# Nanobody design against a HicB-like antitoxin

The target was a HicB-like antitoxin of toxin-antitoxin system domain-containing protein.

Target sequence: MEKLNVTAIIWQEDDVYVSKCPELEVASVGDTPEEALKNLKEAVELYLENAKALGILNDFAASLHSPNKFTSTIGVAV

Starting nanobody, numbered sequentially along the chain: EVQLLESGGGLVQPGGSLRLSCAASGFTLRRYAMSWVRQAPGKGPEWVSGIFDLLNKIYYADSVQGRFTISRDNSKNTLYLQMNSLRAEDTAVYYCARSAFFSERLPDSLDFIDSRGQGTLVTVSS

Predicted complex (target, then binder):
Amino acid sequence: MEKLNVTAIIWQEDDVYVSKCPELEVASVGDTPEEALKNLKEAVELYLENAKALGILNDFAASLHSPNKFTSTIGVAV
Amino acid sequence: EVQLLESGGGLVQPGGSLRLSCAASGFTLRRYAMSWVRQAPGKGPEWVSGIFDLLNKIYYADSVQGRFTISRDNSKNTLYLQMNSLRAEDTAVYYCARSAFFSERLPDSLDFIDSRGQGTLVTVSS
Repeated sequence: MEKLNVTAIIWQEDDVYVSKCPELEVASVGDTPEEALKNLKEAVELYLENAKALGILNDFAASLHSPNKFTSTIGVAV
Repeated sequence: EVQLLESGGGLVQPGGSLRLSCAASGFTLRRYAMSWVRQAPGKGPEWVSGIFDLLNKIYYADSVQGRFTISRDNSKNTLYLQMNSLRAEDTAVYYCARSAFFSERLPDSLDFIDSRGQGTLVTVSS
């Protein structure tokens, strides 16, 4: 099985942590950041299986295989 | 144990309204992507509407947009589907379904459903 690195972003909503993979627009949740990350990994793996079976995996090829991925927070005026 | 119990179905005339309820137990409804799926006689299942509360996402199938409203009451752990302006083609068994995760690109996928109830029958007939 080929290994693929995807982006995971985690933030807290009330009493849960939401995790999201922006490349695939898949989200999951957990009671801790670690659980939310684990659940996101499982969700991404299931999503990719279905995307491959449906023949839509190429729709994400550029974002999935980008060699340079960066994340940050920025401050903005409201 | 995860359970989903639909209610509120019945016989209604075209143009009428019904409100479906889905009582969830064994999990917290707001933590999951939830949907309504219907199956007309002799047809395969059709996704109707979905909600993922934590990201404020609500979706509708084109066939019901503007007529149906999905909502939830988190204090009662209950999902709702308000169906207005009902048509004969809305006749189906309606199921409440829970998805294993939220997919923004495939919000209507039935393949990610990990639980569903027994359904409630809606019959729209003159």

All structures and binding effects described here were predicted by computer, and none was measured in a laboratory.

1. The first step made Arg31Tyr in CDR1 and Phe52Tyr in CDR2. Arg31 lay against target Val16 and formed a salt bridge with target Asp31, while Phe52 only grazed target Ala27 and Val29. Predicted binding was about the same as for the starting design, which remained the baseline. Tyr31 kept the Val16 contact and hydrogen-bonded to target Asp14 and Asp15, perhaps offsetting the lost salt bridge. Tyr52 stayed peripheral, and binder Leu54 gained contact with target Glu13.

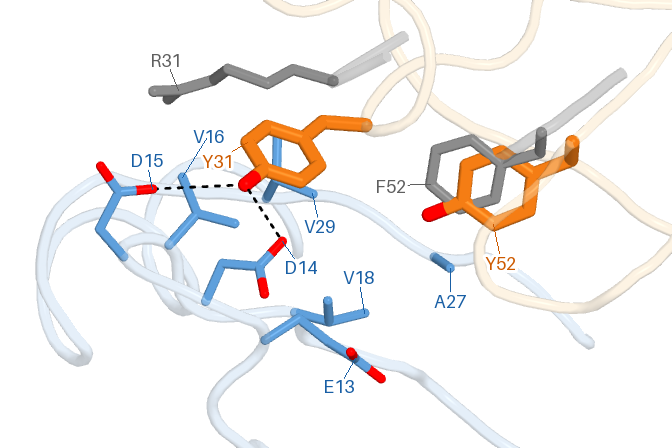
Arg31Tyr and Phe52Tyr, with old side chains in gray, new ones in orange and target residues, including Asp14, Asp15, Val16 and Val29, in blue. Only one of the repeated predictions is pictured each time, with dashes for its possible hydrogen bonds; the text counts only contacts that most of the models share.

2. This step combined Arg30Lys, Arg31Lys, Leu55Ile and Phe101Asn. The arginines paired with target Asp14 and Asp31, Leu55 touched target Trp11, and Phe101 in CDR3 sat among target Val26, Ala43, Leu46 and Tyr47. The result was a much poorer predicted binder and could not be placed reliably on the target. A small polar amide seemed ill suited to that hydrophobic site between strand and helix, although its effect was not isolated.

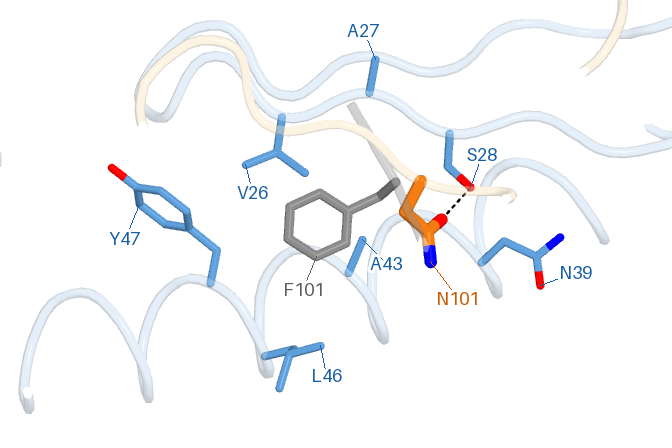
Phe101Asn with target Val26, Ala43, Leu46 and Tyr47.

3. Arg31Asp came with Arg105Lys, Leu106His and Phe112Met in CDR3. Arg31 paired with target Asp31, and Arg105 paired with target Glu25 while touching Phe60. Leu106 met target Tyr47, Leu54 and Ile56, and Phe112 met target Leu46, Tyr47 and Asn50. The edits gave a poorer predicted binder, with no dependable model of the complex. Repulsion between acids and weaker hydrophobic packing were both plausible causes.

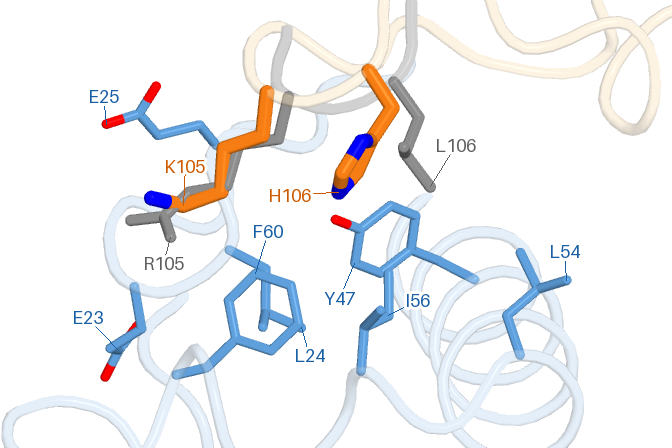
Arg105Lys and Leu106His with target Glu25, Tyr47, Leu54, Ile56 and Phe60.

4. Arg105Leu and Phe112Leu replaced the salt-bridge partner of target Glu25 and the ring lying along the target helix at Leu46, Tyr47 and Asn50. This variant was a poorer predicted binder, and its contacts were uncertain. Leucine offered neither a charge nor a broad aromatic face, and either loss could have mattered.

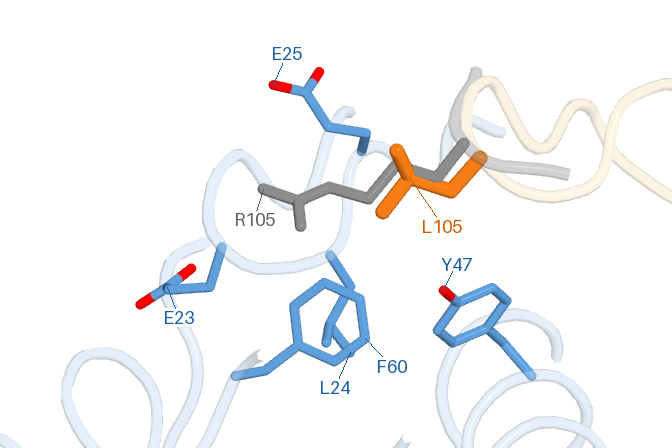
Arg105Leu with target Glu25, Tyr47 and Phe60.

5. Ser103Ile and Glu104Lys changed the middle of CDR3. Ser103 touched target Tyr47. Glu104 formed a salt bridge with target Lys20 and a main-chain hydrogen bond with target Glu25, despite the two acids lying close together. A poorer predicted binder resulted, with no clear binding geometry. Any relief of repulsion at Glu25 may have been outweighed by a positive charge near Lys20 or by the bulk of isoleucine.

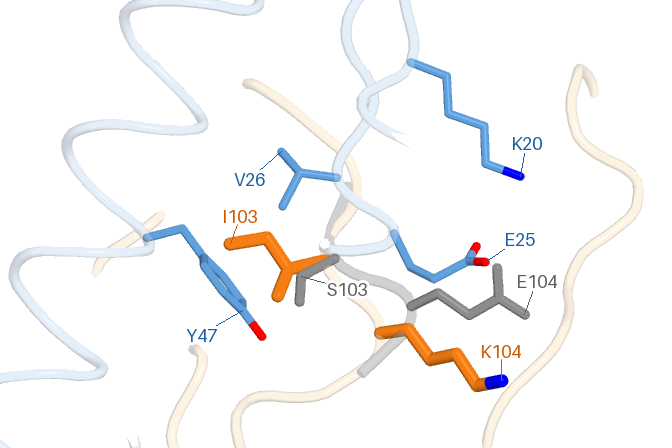
Ser103Ile and Glu104Lys with target Lys20, Glu25, Val26 and Tyr47.

6. Phe112Tyr added a hydroxyl to the ring resting on target Leu46, Tyr47 and Asn50. The design was a comparable predicted binder, so the baseline stayed. Tyr112 preserved those contacts and added a hydrogen bond to Asn50. That bond may only have repaid the cost of taking the hydroxyl away from water.

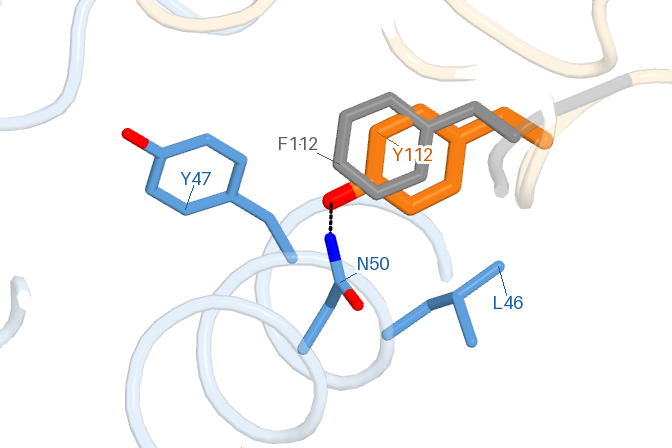
Phe112Tyr with target Leu46, Tyr47 and Asn50.

7. Arg31Tyr and Phe112Tyr were tried together, altering the arginine beside target Val16 and Asp31 and the ring on the target helix. Predicted binding hardly moved, and neither edit was kept. Tyr112 again hydrogen-bonded to target Asn50, but Tyr31 retained only the Val16 contact. This suggested that the Asp31 salt bridge was dispensable here.

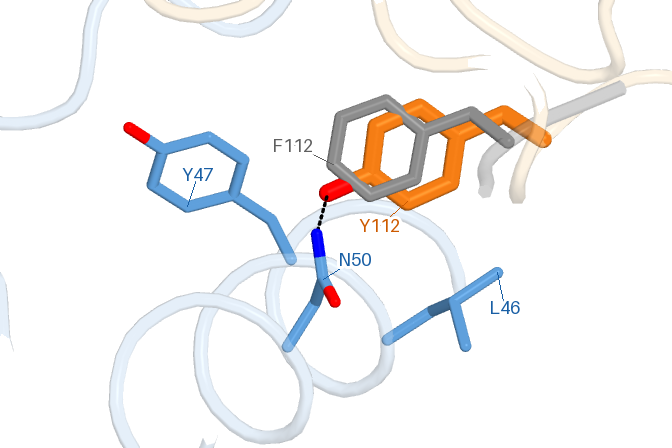
The Phe112Tyr edit of this pair, with target Leu46, Tyr47 and Asn50.

8. Phe52Lys and Phe112Leu removed a ring that skimmed target Ala27 and Val29 and another that covered target Leu46, Tyr47 and Asn50. Together they made a much poorer predicted binder, whose position on the target was unresolved. Phe112Leu was shared with step 4, which cast suspicion on it, but a charge beside nonpolar strand residues could also have been costly.

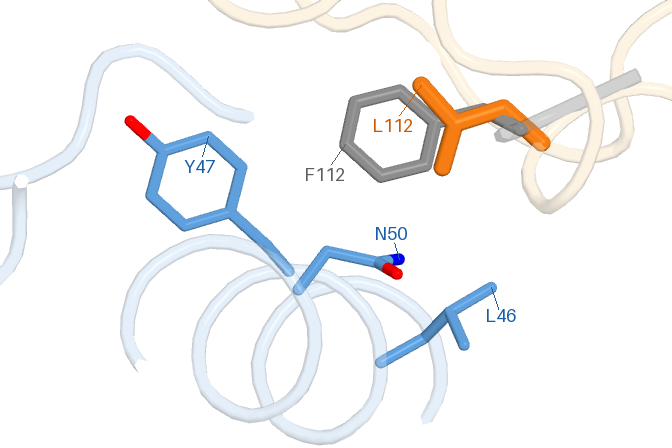
Phe112Leu with target Leu46, Tyr47 and Asn50.

9. The single edit Leu54Asn changed the binder's CDR2 leucine, which leaned on target Val16 and Val18. It produced a poorer predicted binder, without trustworthy contacts to inspect. Since asparagine is similar in size but polar, the likeliest explanation was that these strand valines needed a hydrophobic partner.

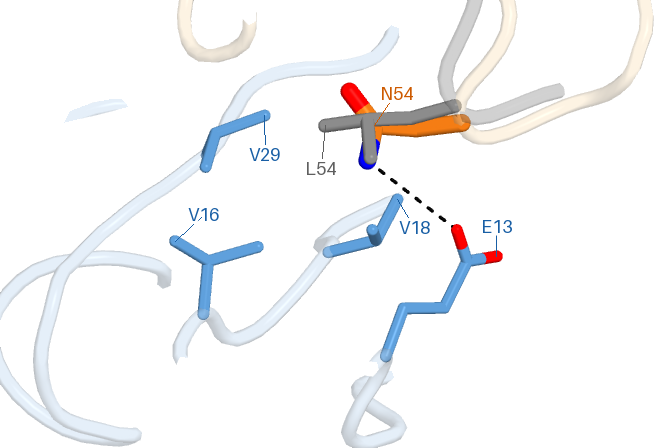
Binder Leu54Asn with target Glu13, Val16, Val18 and Val29.

10. This step made Leu55Met, Phe101Ile, Arg105Met and Asp111Val. Leu55 touched target Trp11, Phe101 filled the site between target Val26 and the helix, Arg105 met target Glu25 and Phe60, and Asp111 brushed target Asn50. The combination was a poorer predicted binder and had no settled placement. Isoleucine may have filled the Phe101 site less fully, though the other edits could have contributed.

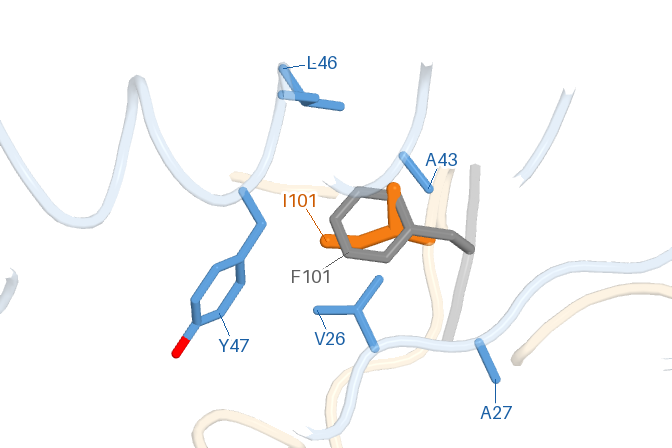
Phe101Ile with target Val26, Ala43, Leu46 and Tyr47.

11. Ser109Asn lengthened a CDR3 residue that had no consistent contact with the target. The result was a better predicted binder and became the baseline. Asn109 hydrogen-bonded to Asn50 on the target helix, probably because its amide could reach farther than the serine hydroxyl. It added this bond without replacing any existing hydrophobic contact.

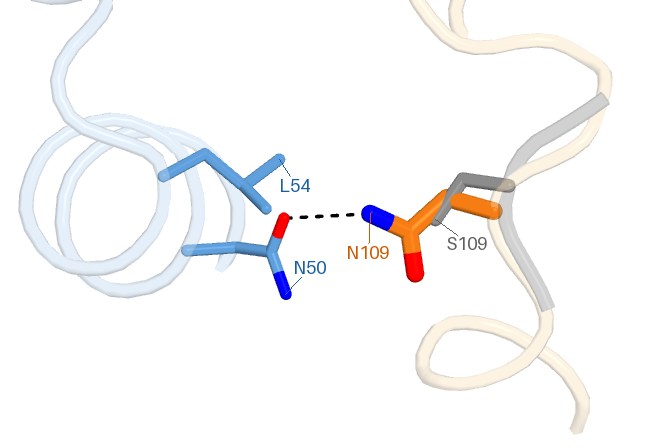
Ser109Asn with target Asn50 and Leu54.

12. Phe101Met and Glu104His altered the ring among target Val26, Ala43, Leu46 and Tyr47 and the acid beside target Glu25. Against the new baseline, this was a poorer predicted binder. His104 kept the main-chain bond and removed the close like charge, but Met101 no longer reached Leu46, and binder Asp111 lost a hydrogen bond to target Asn50. Less complete filling of the hydrophobic site was a plausible cause.

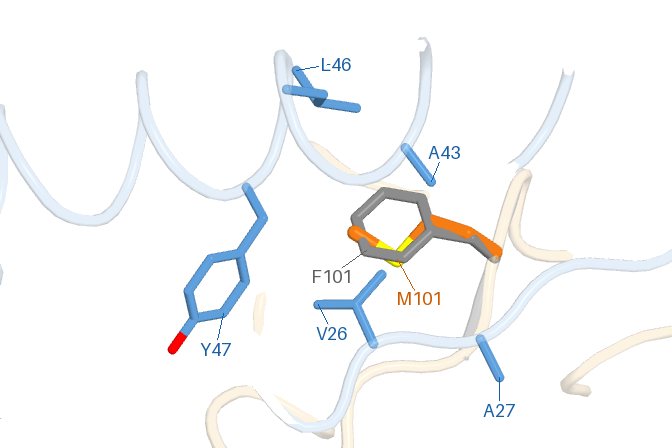
Phe101Met with target Val26, Ala43, Leu46 and Tyr47.

13. Asp53Glu, Ala100Pro, Phe102Pro and Leu106Arg came together. Asp53 and Ala100 had no lasting target contacts, Phe102 touched target Ala27 and bonded to its backbone, and Leu106 met target Tyr47, Leu54 and Ile56. The variant was a poorer predicted binder. Pro102 kept the Ala27 contacts, while Arg106 lost target Leu54 and hydrogen-bonded to target Asn50. Binder Arg105 gained a bond to the backbone of target Glu23, but Phe101 lost target Tyr47. The new polar bonds apparently did not make up for disturbed packing.

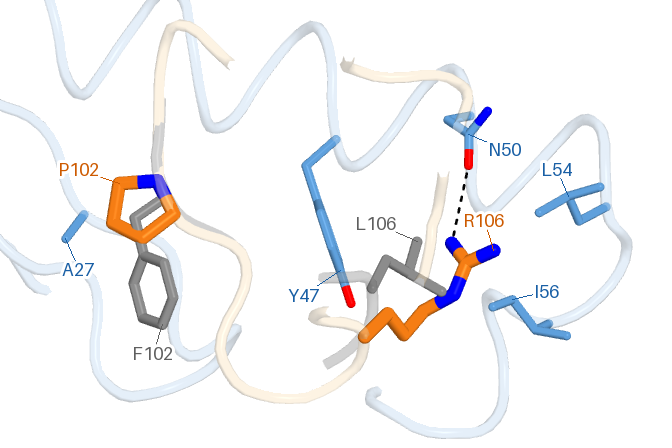
Leu106Arg and Phe102Pro with target Ala27, Tyr47, Asn50, Leu54 and Ile56.

14. Leu54Tyr and Phe101Tyr changed the binder leucine that now touched target Glu13, Val16 and Val18, and the ring between target Val26 and the helix. A much poorer predicted binder emerged. Tyr54 kept its neighbors and added target Val29, whereas Tyr101 lost target Val26 and Tyr47 and met Glu42. Binder Asn109 and Asp111 both lost their bonds to target Asn50. The hydroxyl at 101 may have displaced the ring and its loop, although Tyr54 could not be excluded as a cause.

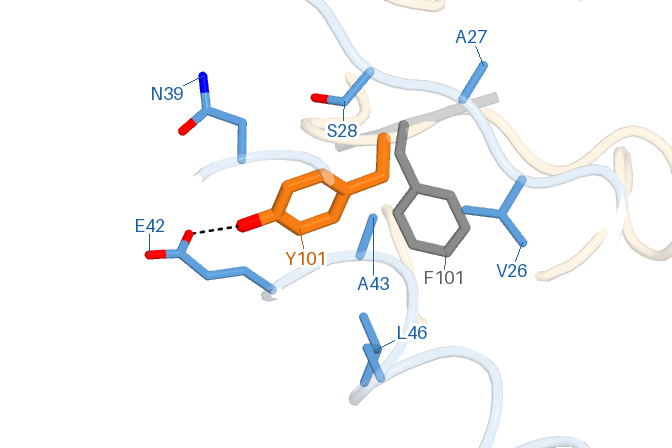
Phe101Tyr with target Val26, Glu42, Ala43 and Leu46.

15. Phe102Tyr modified the residue that lay against target Ala27 and shared a main-chain hydrogen bond with it. The design was an essentially equivalent predicted binder and was not adopted. Both contacts persisted, consistent with a position that worked largely through its backbone.

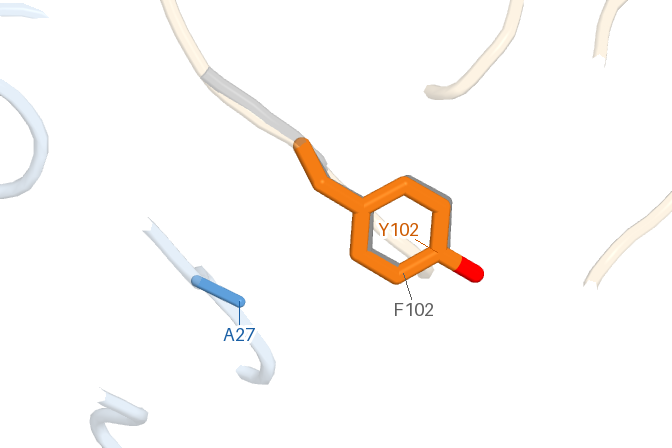
Phe102Tyr with target Ala27.

16. This step joined Ala100Lys, Phe102Tyr, Ser103Asn and Arg105Thr. Ala100 had no regular partner, Phe102 met target Ala27, Ser103 touched target Tyr47, and Arg105 engaged target Glu25 and Phe60. The design was a better predicted binder, and all four edits entered the baseline. Lys100 reached target Leu46, Thr105 traded the arginine's contacts for a hydrogen bond to Tyr47, and binder Asp111 settled against target Asn50. Tyr102 and Asn103 kept their predecessors' contacts. Closer engagement of the helix may have outweighed the lost salt bridge, but no single edit could be credited.

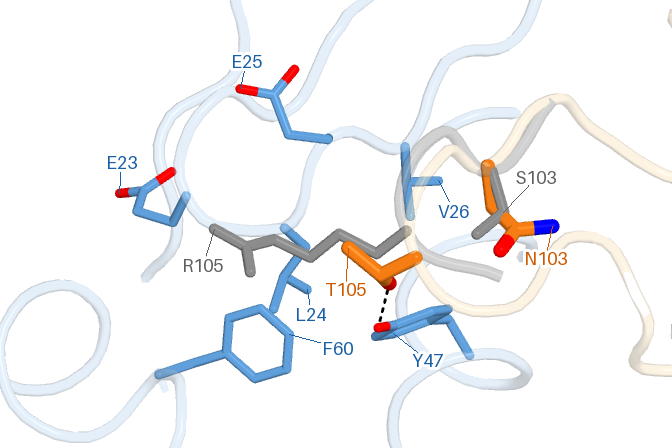
Arg105Thr and Ser103Asn with target Glu25, Tyr47 and Phe60.

17. Leu54Asp and Leu106Ile replaced the binder leucine on target Val16 and Val18 and the one on target Tyr47, Leu54 and Ile56. The pair yielded a much poorer predicted binder, and the complex could not be modelled with confidence. Aspartate probably suited neither the valines nor nearby target Glu13, in line with step 9. The different branching of isoleucine may have added to the loss.

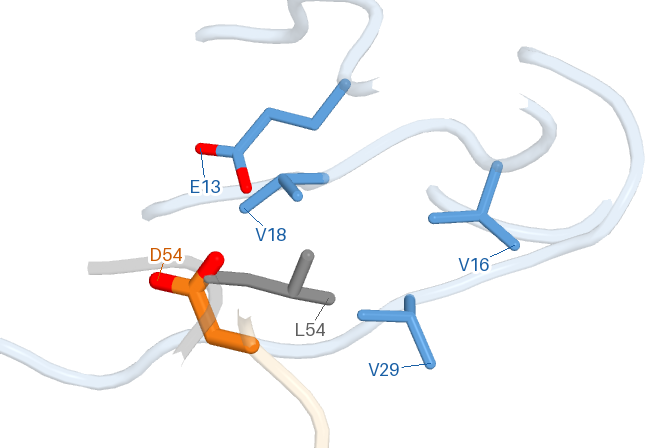
Binder Leu54Asp with target Glu13, Val16, Val18 and Val29.

18. Arg31Lys and Leu54Lys changed the binder arginine that met target Val16 and Asp31 and the leucine covering target Val16 and Val18. This was a much poorer predicted binder. Salt bridges nevertheless linked Lys31 to target Asp15 and Asp31, Lys54 to target Asp14, and Arg30 to target Asp15. Lys54 still touched the valines, but Lys31 left Val16, Lys100 left target Leu46, and Glu104 lost its backbone bond to target Glu25. Extra charge pairs seemed a weak substitute for nonpolar cover and a well-seated CDR3.

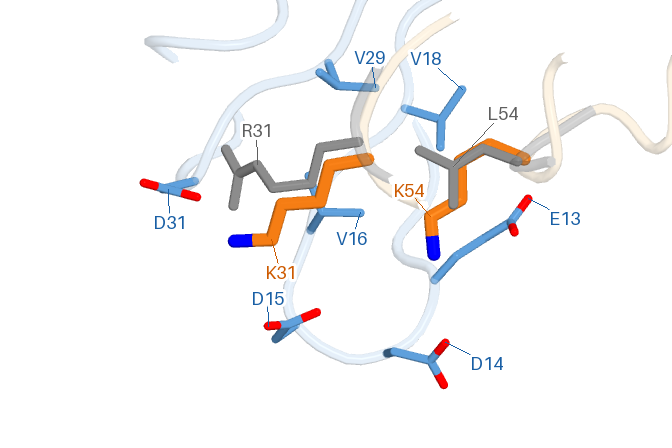
Binder Leu54Lys and Arg31Lys with target Asp14, Asp15, Val16, Val18 and Asp31.

19. Ser99Ala and Asp108Gly trimmed two CDR3 residues that made no stable contact with the target. They gave a better predicted binder and were carried forward. Neither new residue engaged the target, while binder Leu54 regained target Glu13 and Lys100 lost target Leu46. These contacts did not explain the gain, which may have come from a change in the loop's preferred shape.

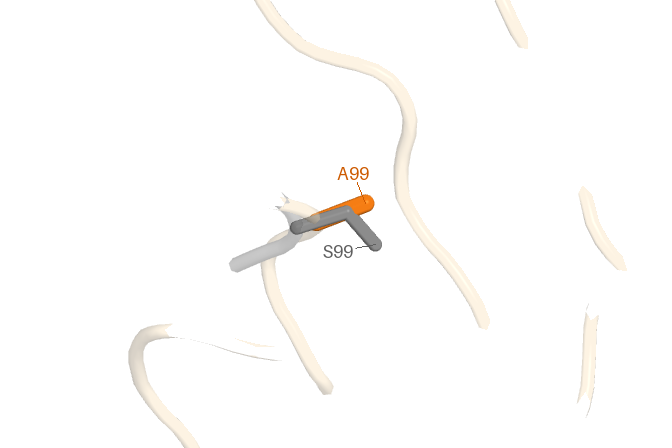
Ser99Ala, with no target residue near enough to be drawn.

The best design came from step 19 and was a much better predicted binder than the start, with a confidently modelled interface. It carried Ser99Ala, Ala100Lys, Phe102Tyr, Ser103Asn, Arg105Thr, Asp108Gly and Ser109Asn, all in CDR3.

Final sequence: EVQLLESGGGLVQPGGSLRLSCAASGFTLRRYAMSWVRQAPGKGPEWVSGIFDLLNKIYYADSVQGRFTISRDNSKNTLYLQMNSLRAEDTAVYYCARAKFYNETLPGNLDFIDSRGQGTLVTVSS

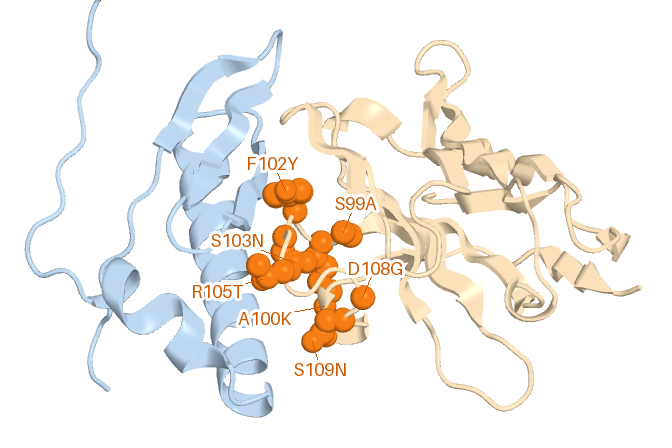
The whole final complex, with the target in pale blue, the binder in pale orange and side chains that differ from the start as orange spheres.

The predictions favored keeping the binder's hydrophobic anchors: Phe101 between target Val26 and the helix, Leu54 on target Val16 and Val18, Leu106 against target Tyr47, Leu54 and Ile56, and phenylalanine or tyrosine at 112. Every design that replaced binder Phe101, Leu54 or Leu106 lost predicted binding, although of these only Leu54 was edited alone. Binder Arg30, Arg31 and Leu55 retained their contacts with target Asp14, Asp31 and Trp11, respectively, and tyrosine was tolerated at 31.

Around those anchors, the predictions favored backbone bonds from binder positions 102 and 104 to target Ala27 and Glu25, along with compact polar side chains facing the helix: Asn109 and Asp111 at target Asn50 and, as part of a combined change, Thr105 at target Tyr47. Small residues at binder positions 99 and 108 helped as a pair. The predictions argued against polar or charged residues at binder position 54, a smaller side chain or added hydroxyl at 101, loss of the ring at 112, and salt bridges gained at the expense of hydrophobic packing.